# A nanobody against a DUF2093 protein, one side chain at a time

The surface this nanobody covers is a patchwork of loops, the edge of a short strand, one face of a helix and a proline-containing tail. It belongs to a DUF2093 domain-containing protein from Hyphomicrobiales, and it mixes aromatic and aliphatic side chains with charged ones.

Target sequence: MMNRFEGSSSREAKIRYLDGDFQVVLAGSHVICAVTGKPVPVDELRYWSVARQEAYVDAAASLEADRRAGVLPGQQP

Starting nanobody: EVQLVESGGGLVQPGGSLRLSCAASGFSINSNYWIGWVRRAPGKGEELVAYIDGRSRSTDYADSVKGRFTISADISKNTAYLQMNSLRVEDTAVYYCAKGDIRGTASSYHWGQGTLVTVSS

Predicted starting complex, target first:
Amino acid sequence: MMNRFEGSSSREAKIRYLDGDFQVVLAGSHVICAVTGKPVPVDELRYWSVARQEAYVDAAASLEADRRAGVLPGQQP
Amino acid sequence: EVQLVESGGGLVQPGGSLRLSCAASGFSINSNYWIGWVRRAPGKGEELVAYIDGRSRSTDYADSVKGRFTISADISKNTAYLQMNSLRVEDTAVYYCAKGDIRGTASSYHWGQGTLVTVSS
């Protein structure tokens, strides 16, 4: 990591999530995983929820978000 | 239609091993899905213990099983496997083979009927 990191920062992107796609509303390098708080580079973004407009770092985080929301198989009558 | 058929569960002593199999049909495990294993213990929520990203073939594991469980796949048989070593009492659960979509909707999960793994002296 460069010692000149203070005073300059990666900008968090603002993204509108769609089914199978997403739109960059505000350009940036990353988004924040809603479950883990870890940054997800926009170029590596593969997991998100359209309904919650959230991004996830991996499939486990995505599943955990769905568990918390009560939408996994066998959670709803 | 998507089908996932698990096998390989059973009763095992702590420290023992089991190998779970998941035969998939209706989709390719080498595609825009992840395939993996979700476990459900009594009174606990669901945990994705291991999965393979169907495009990148990258694997990942829950911290609770890293170093003990290994997920693999035989693409020619469209089958995923979970090798479970150094089993502990807390690994007792119903293990479901699961598939989820990449790139959007969370409501497209498919699960098998599950296979019971009991770790007990």
């Amino acid at each position: 990591m460069m010692n000149r990191f203070e005073g300059s920062s990666s900008r968090e992107a603002k993204i509108r999530y769609l089914d199978g796609d997403f739109q960059v509303v505000l350009a940036g390098s990353h988004v924040i995983c809603a479950v883990t708080g870890k940054p997800v580079p926009v170029d590596e973004l593969r997991y998100w929820s359209v309904a919650r407009q959230e991004a996830y770092v991996d499939a486990a985080a995505s599943l955990e978000a769905d568990r918390r929301a009560g939408v996994l198989p066998g959670q709803q009558p | 239609e998507v089908q996932l058929v698990e096998s390989g569960g059973g009763l095992v002593q702590p420290g023992g091993s089991l190998r779970l199999s998941c035969a998939a049909s209706g989709f390719s495990i080498n595609s825009n899905y992840w395939i993996g294993w979700v476990r459900r213990a009594p009174g606990k929520g669901e945990e994705l213990v291991a999965y393979i990203d169907g495009r990148s073939r990258s694997t990942d594991y829950a911290d609770s099983v890293k170093g003990r469980f290994t997920i693999s796949a035989d693409i020619s048989k469209n089958t995923a496997y979970l090798q479970m070593n150094s089993l502990r009492v807390e690994d007792t659960a119903v293990y479901y083979c699961a598939k989820g979509d990449i790139r959007g909707t969370a409501s497209s999960y498919h699960w098998g009927q599950g296979t019971l793994v009991t770790v007990s002296s």

All structures and binding effects described here are computed predictions; none has been measured. Residues are numbered sequentially along each chain, without an antibody numbering scheme. Each trial makes one change to the parent sequence, meaning the best design up to that point.

## CDR2 and CDR3 beside the target's R46 and Y47

Trial 1 makes the change D53E in the binder's CDR2, where the aspartate hydrogen-bonds to the target's Y47. Owing to D53E, the complex is predicted to strengthen, and the change is carried forward. The glutamate keeps the hydrogen bond, rests against target residues R46 and Y47, and forms a salt bridge with R46. Its extra methylene probably gives the carboxylate the reach to engage both.

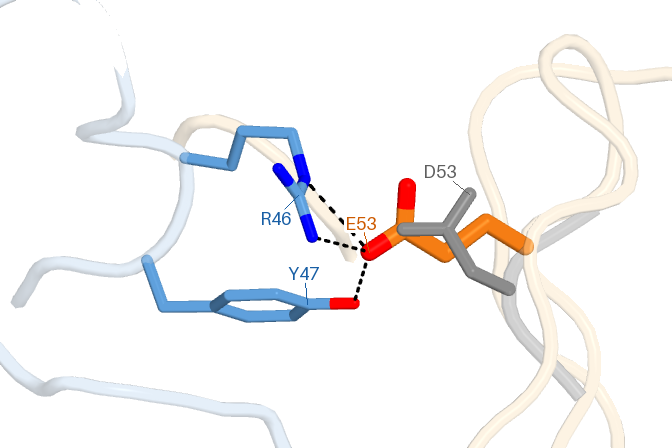
D53E beside target residues R46 and Y47, with the old side chain in gray, the new one in orange and the target's residues in blue. The close-ups each come from a single predicted structure, whose polar contacts are dashed; the description keeps to bonds found in a majority of the models.

Trial 2, E53F, puts an aromatic ring in place of that glutamate and its links to R46 and Y47. The binder carrying E53F is predicted to fall far short of the parent sequence. No reliable bound arrangement emerges, so there are no new contacts to read. Phenylalanine can form neither the salt bridge nor the hydrogen bond, and its bulk may also be hard to accommodate.

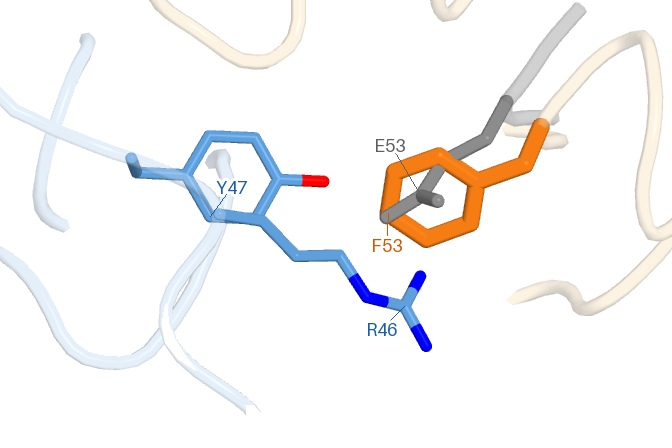
E53F with target residues R46 and Y47.

Trial 3 tests I102W in CDR3, where the isoleucine leans on the target's Y47. For this variant, predicted binding strength stays about the same, and the parent keeps isoleucine. The tryptophan touches both R46 and Y47, and a few contacts appear elsewhere. The site seems to have room for a larger hydrophobic group without rewarding it.

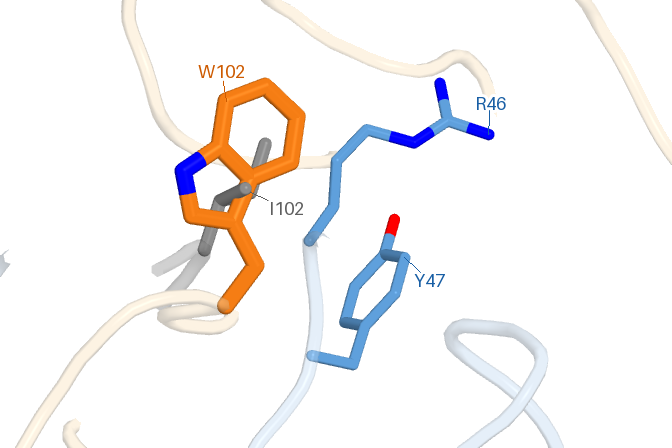
I102W with target residues R46 and Y47.

## Around the target's G20 and its R46–W48 loop

Trial 4 makes R103F in CDR3. The arginine lies against the target's W48, pairs its backbone with those of G20 and R46, and makes a further hydrogen bond to the G20 backbone. Set against the parent sequence, R103F ranks higher for predicted binding and is kept alongside D53E. The further bond goes, but the backbone pairing survives, and the ring nestles against G20, R46 and W48. A flat, nonpolar group likely suits this spot, since glycine leaves the backbone exposed and tryptophan offers an aromatic partner.

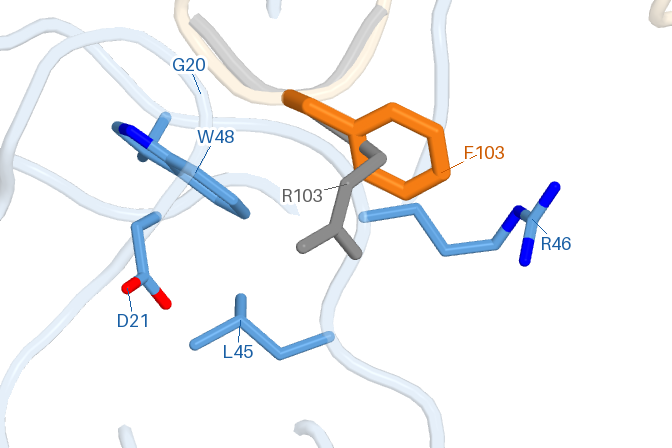
R103F with target residues G20, D21, L45, R46 and W48.

Trial 5, F103V, trades the ring lying against G20, R46 and W48 for a small branched side chain. In predicted standing, the variant underperforms the parent sequence. Valine still touches G20 and W48, but loses the R46 contact and the backbone hydrogen bonds. It may be too short to fill the site, or its branching near the main chain may disturb the pairing.

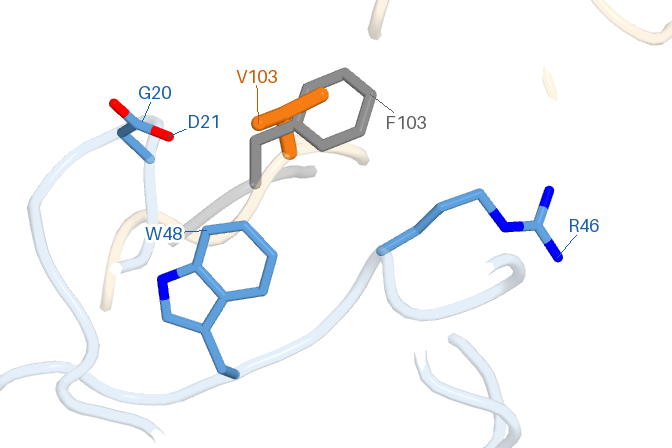
F103V with target residues G20, D21, R46 and W48.

Trial 6, F103Y, adds a hydroxyl to the same ring. The computed call is no real difference, so phenylalanine stays. Tyrosine reproduces the backbone bonds and the contacts with G20, R46 and W48, suggesting that the ring does the work and the hydroxyl is merely tolerated.

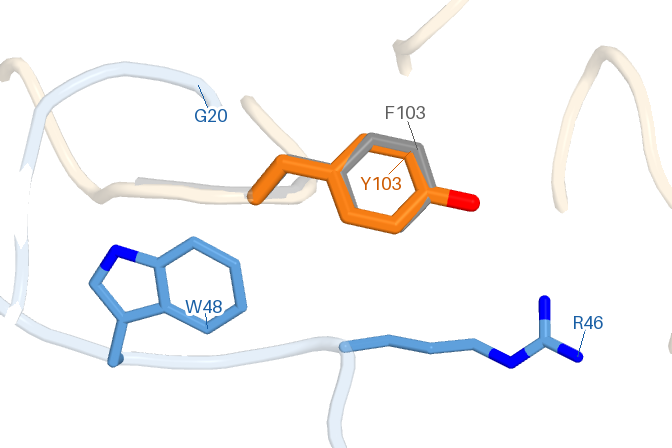
F103Y with target residues G20, R46 and W48.

Trial 7 returns to CDR2 with E53S, replacing the glutamate that engages the target's R46 and Y47. With this change, the modelled complex weakens greatly. Serine still hydrogen-bonds to Y47, but the salt bridge and the close fit against both residues vanish, and the binder's W34 loses touch with Y47. The hydrogen bond alone appears to be a poor substitute for length and negative charge together.

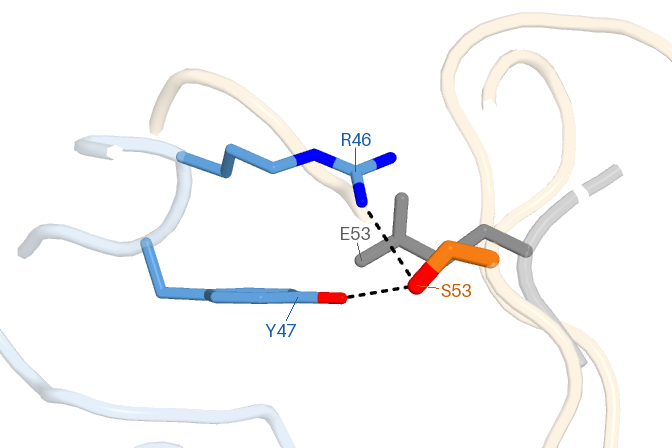
E53S with target residues R46 and Y47.

Trial 8, F103I, places an aliphatic side chain where the ring meets the target's G20, R46 and W48. The binder carrying it is expected to bind less well than the parent sequence. Isoleucine contacts only G20, and the backbone bonds are lost, as with valine. Hydrophobicity apparently needs to come in a suitable shape here.

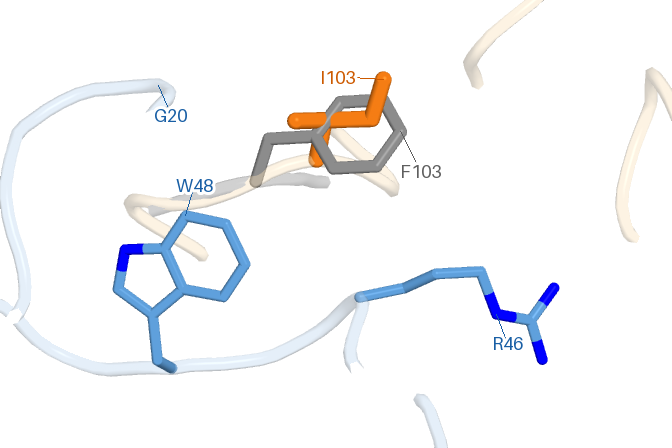
F103I with target residues G20, R46 and W48.

## CDR3 along the target's helix and nearby loops

Trial 9 makes Y109W. This CDR3 tyrosine sits against the target's L63 and D66 in the helix and L72 and P73 beyond it, and hydrogen-bonds to D66. For Y109W, predicted binding strength shrinks. Tryptophan keeps the hydrogen bond and the nonpolar neighbours but fits less closely against D66, and the binder's E53 no longer rests on the target's Y47. The larger ring may shift how the binder sits.

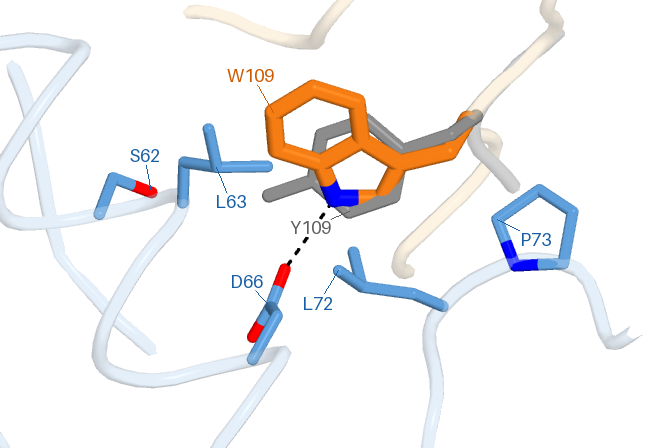
Y109W with target residues S62, L63, D66, L72 and P73.

Trial 10, T105S, removes a methyl from a CDR3 threonine that only grazes the target's D19. Compared with the parent sequence, it ranks about equally for predicted binding and is not adopted. The serine makes a backbone hydrogen bond with the target's W48 and touches S49. The contacts do not explain why these additions bring no gain.

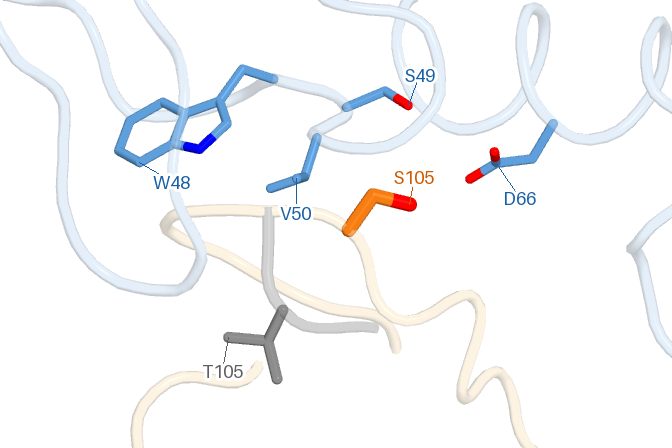
T105S, with the old binder laid onto the new pose, beside target residues W48, S49, V50 and D66.

Trial 11, Y109R, puts a positive charge where the tyrosine meets the target's D66, L63, L72 and P73. Its predicted standing is below the parent sequence. Arginine forms a salt bridge with D66 and still touches P73, but gives up both leucines. Elsewhere, the binder's Y51 loses its hydrogen bond to the target's A59 backbone, and E53 eases off Y47. The new charge pair probably cannot repay the lost nonpolar contact.

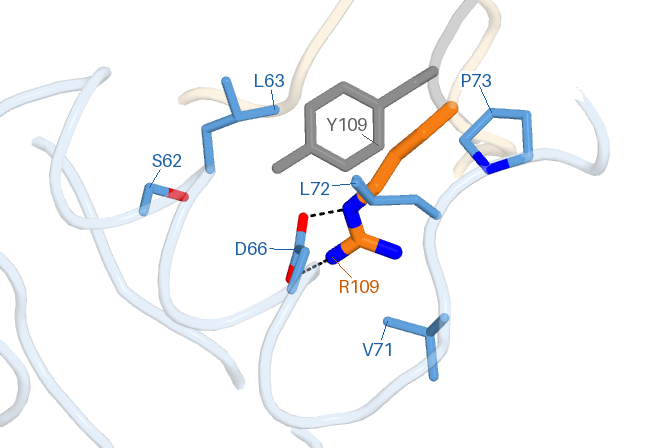
Y109R with target residues S62, L63, D66, V71, L72 and P73.

Trial 12, Y109L, replaces the same tyrosine, hydrogen-bonded to D66, with a purely nonpolar side chain. The prediction is roughly a tie, and tyrosine stays. Leucine touches only the target's L63 and P73, and E53 again eases off Y47. Meanwhile, the binder's T105 gains a hydrogen bond to the target's W48 backbone, and the binder's W111 reaches L72. The D66 bond thus looks dispensable, at least when a hydrophobic group covers L63 and P73 and nearby residues adjust.

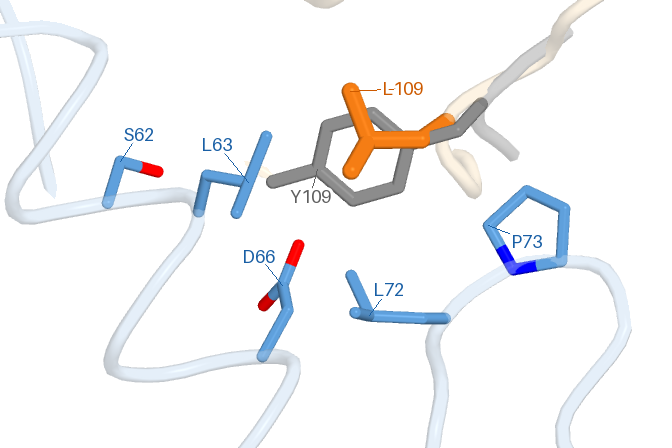
Y109L with target residues S62, L63, D66, L72 and P73.

## CDR1 and CDR3 facing the helix

Trial 13 makes W34L in CDR1, where the tryptophan spans the target's Y47 and A59. Owing to W34L, the complex is predicted to weaken sharply, and the binder cannot be placed on the target with confidence. A plausible reading is that the broad indole bridges loop and helix across a gap too wide for leucine.

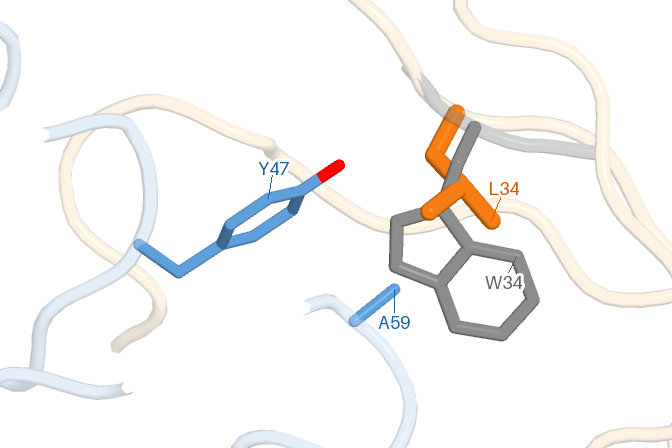
W34L with target residues Y47 and A59.

Trial 14, Y109H, offers a smaller, more polar ring to the tyrosine's partners on the target, L63, D66, L72 and P73. The binder carrying it trails the parent sequence in predicted binding. Histidine keeps the D66 hydrogen bond but loses P73, and the binder's Y51 and E53 suffer the same losses as with arginine. Given leucine's result, nonpolar fit seems to matter more here than bonding to D66.

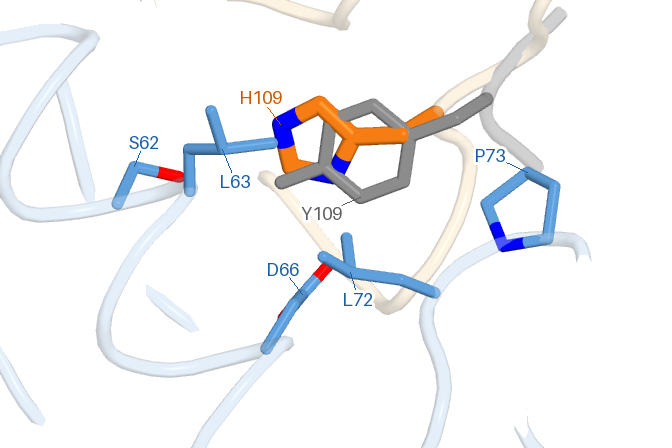
Y109H with target residues S62, L63, D66, L72 and P73.

## CDR3 positions 101 to 103

Trial 15, I102E, introduces an acid where the isoleucine now rests against the target's R46 and Y47. For this variant, computed binding strength drops. Yet the glutamate keeps both contacts and adds a salt bridge with R46 and a hydrogen bond to Y47, so the contacts do not explain the result. Perhaps stripping water from the charge is costly, or it competes with the binder's E53 for the same partners.

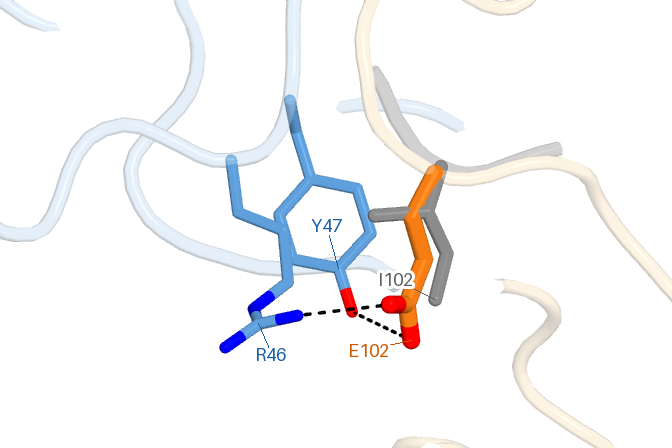
I102E with target residues R46 and Y47.

Trial 16, F103H, changes the ring lying against the target's G20, R46 and W48. Set beside the parent sequence, it ranks lower for predicted binding. Histidine has the same neighbours and backbone bonds, so the difference must be subtler. Its smaller, more polar ring probably gains less from burial than that of phenylalanine or tyrosine.

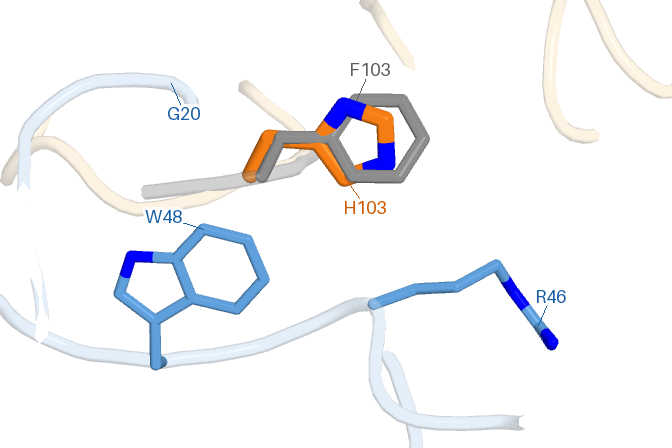
F103H with target residues G20, R46 and W48.

Trial 17, D101P, replaces an aspartate that only brushes the target's Y47. The computed call is better binding, and the change is kept. Proline is just as peripheral, but the binder's framework gains contacts: E46 forms a salt bridge with the target's R67, and W111 meets the target's L63. The effect is likely indirect, through a stiffer CDR3 or the removal of a negative charge.

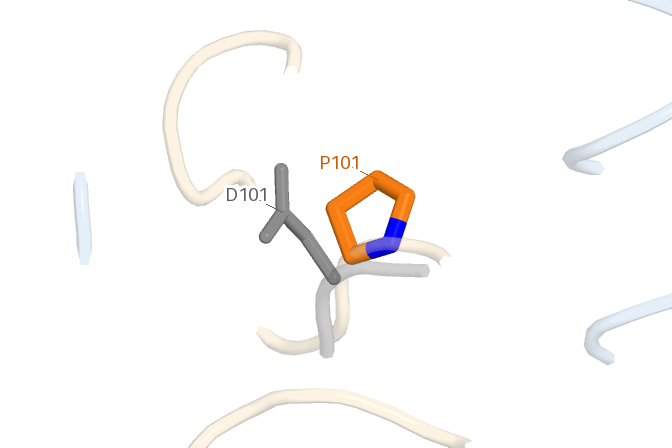
D101P, with no target residue close enough to be drawn.

## The interface as a whole

The best design overall is D53E/D101P/R103F, which is predicted to bind far better than the start and has a confidently modelled interface.

Final sequence: EVQLVESGGGLVQPGGSLRLSCAASGFSINSNYWIGWVRRAPGKGEELVAYIEGRSRSTDYADSVKGRFTISADISKNTAYLQMNSLRVEDTAVYYCAKGPIFGTASSYHWGQGTLVTVSS

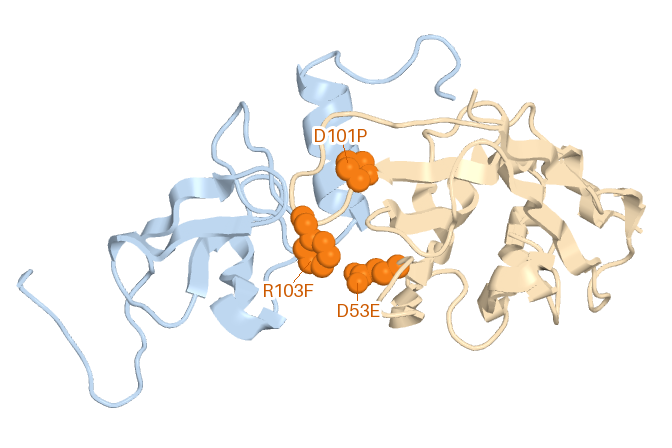
The final complex, with the target in pale blue, the binder in pale orange and the side chains changed by D53E/D101P/R103F as orange spheres.

The predictions favor a binder that holds the target's R46–W48 loop from several sides. Binder position 53 does best with glutamate, which reaches both R46 and Y47. Position 103 calls for phenylalanine or tyrosine, with its backbone paired to the target's G20 and R46. Position 102 suits a hydrophobic residue, and proline is preferred over aspartate at 101. Tryptophan at 34 links the loop to the target's helix, although only one alternative is tested.

Along the helix and tail, the predictions favor tyrosine or leucine at binder position 109, covering the target's L63 and P73. The binder's framework residues E46, L48 and W111 also contact this region in the model, but no trial varies them.

The changes to avoid most are serine or phenylalanine at 53 and leucine at 34. The predictions also disfavor beta-branched residues, histidine or arginine at 103, glutamate at 102, and tryptophan, arginine or histidine at 109. On this surface, an added salt bridge is expected to help when it extends an existing polar contact, as at 53, but not when it replaces a good nonpolar fit, as at 102 and 109.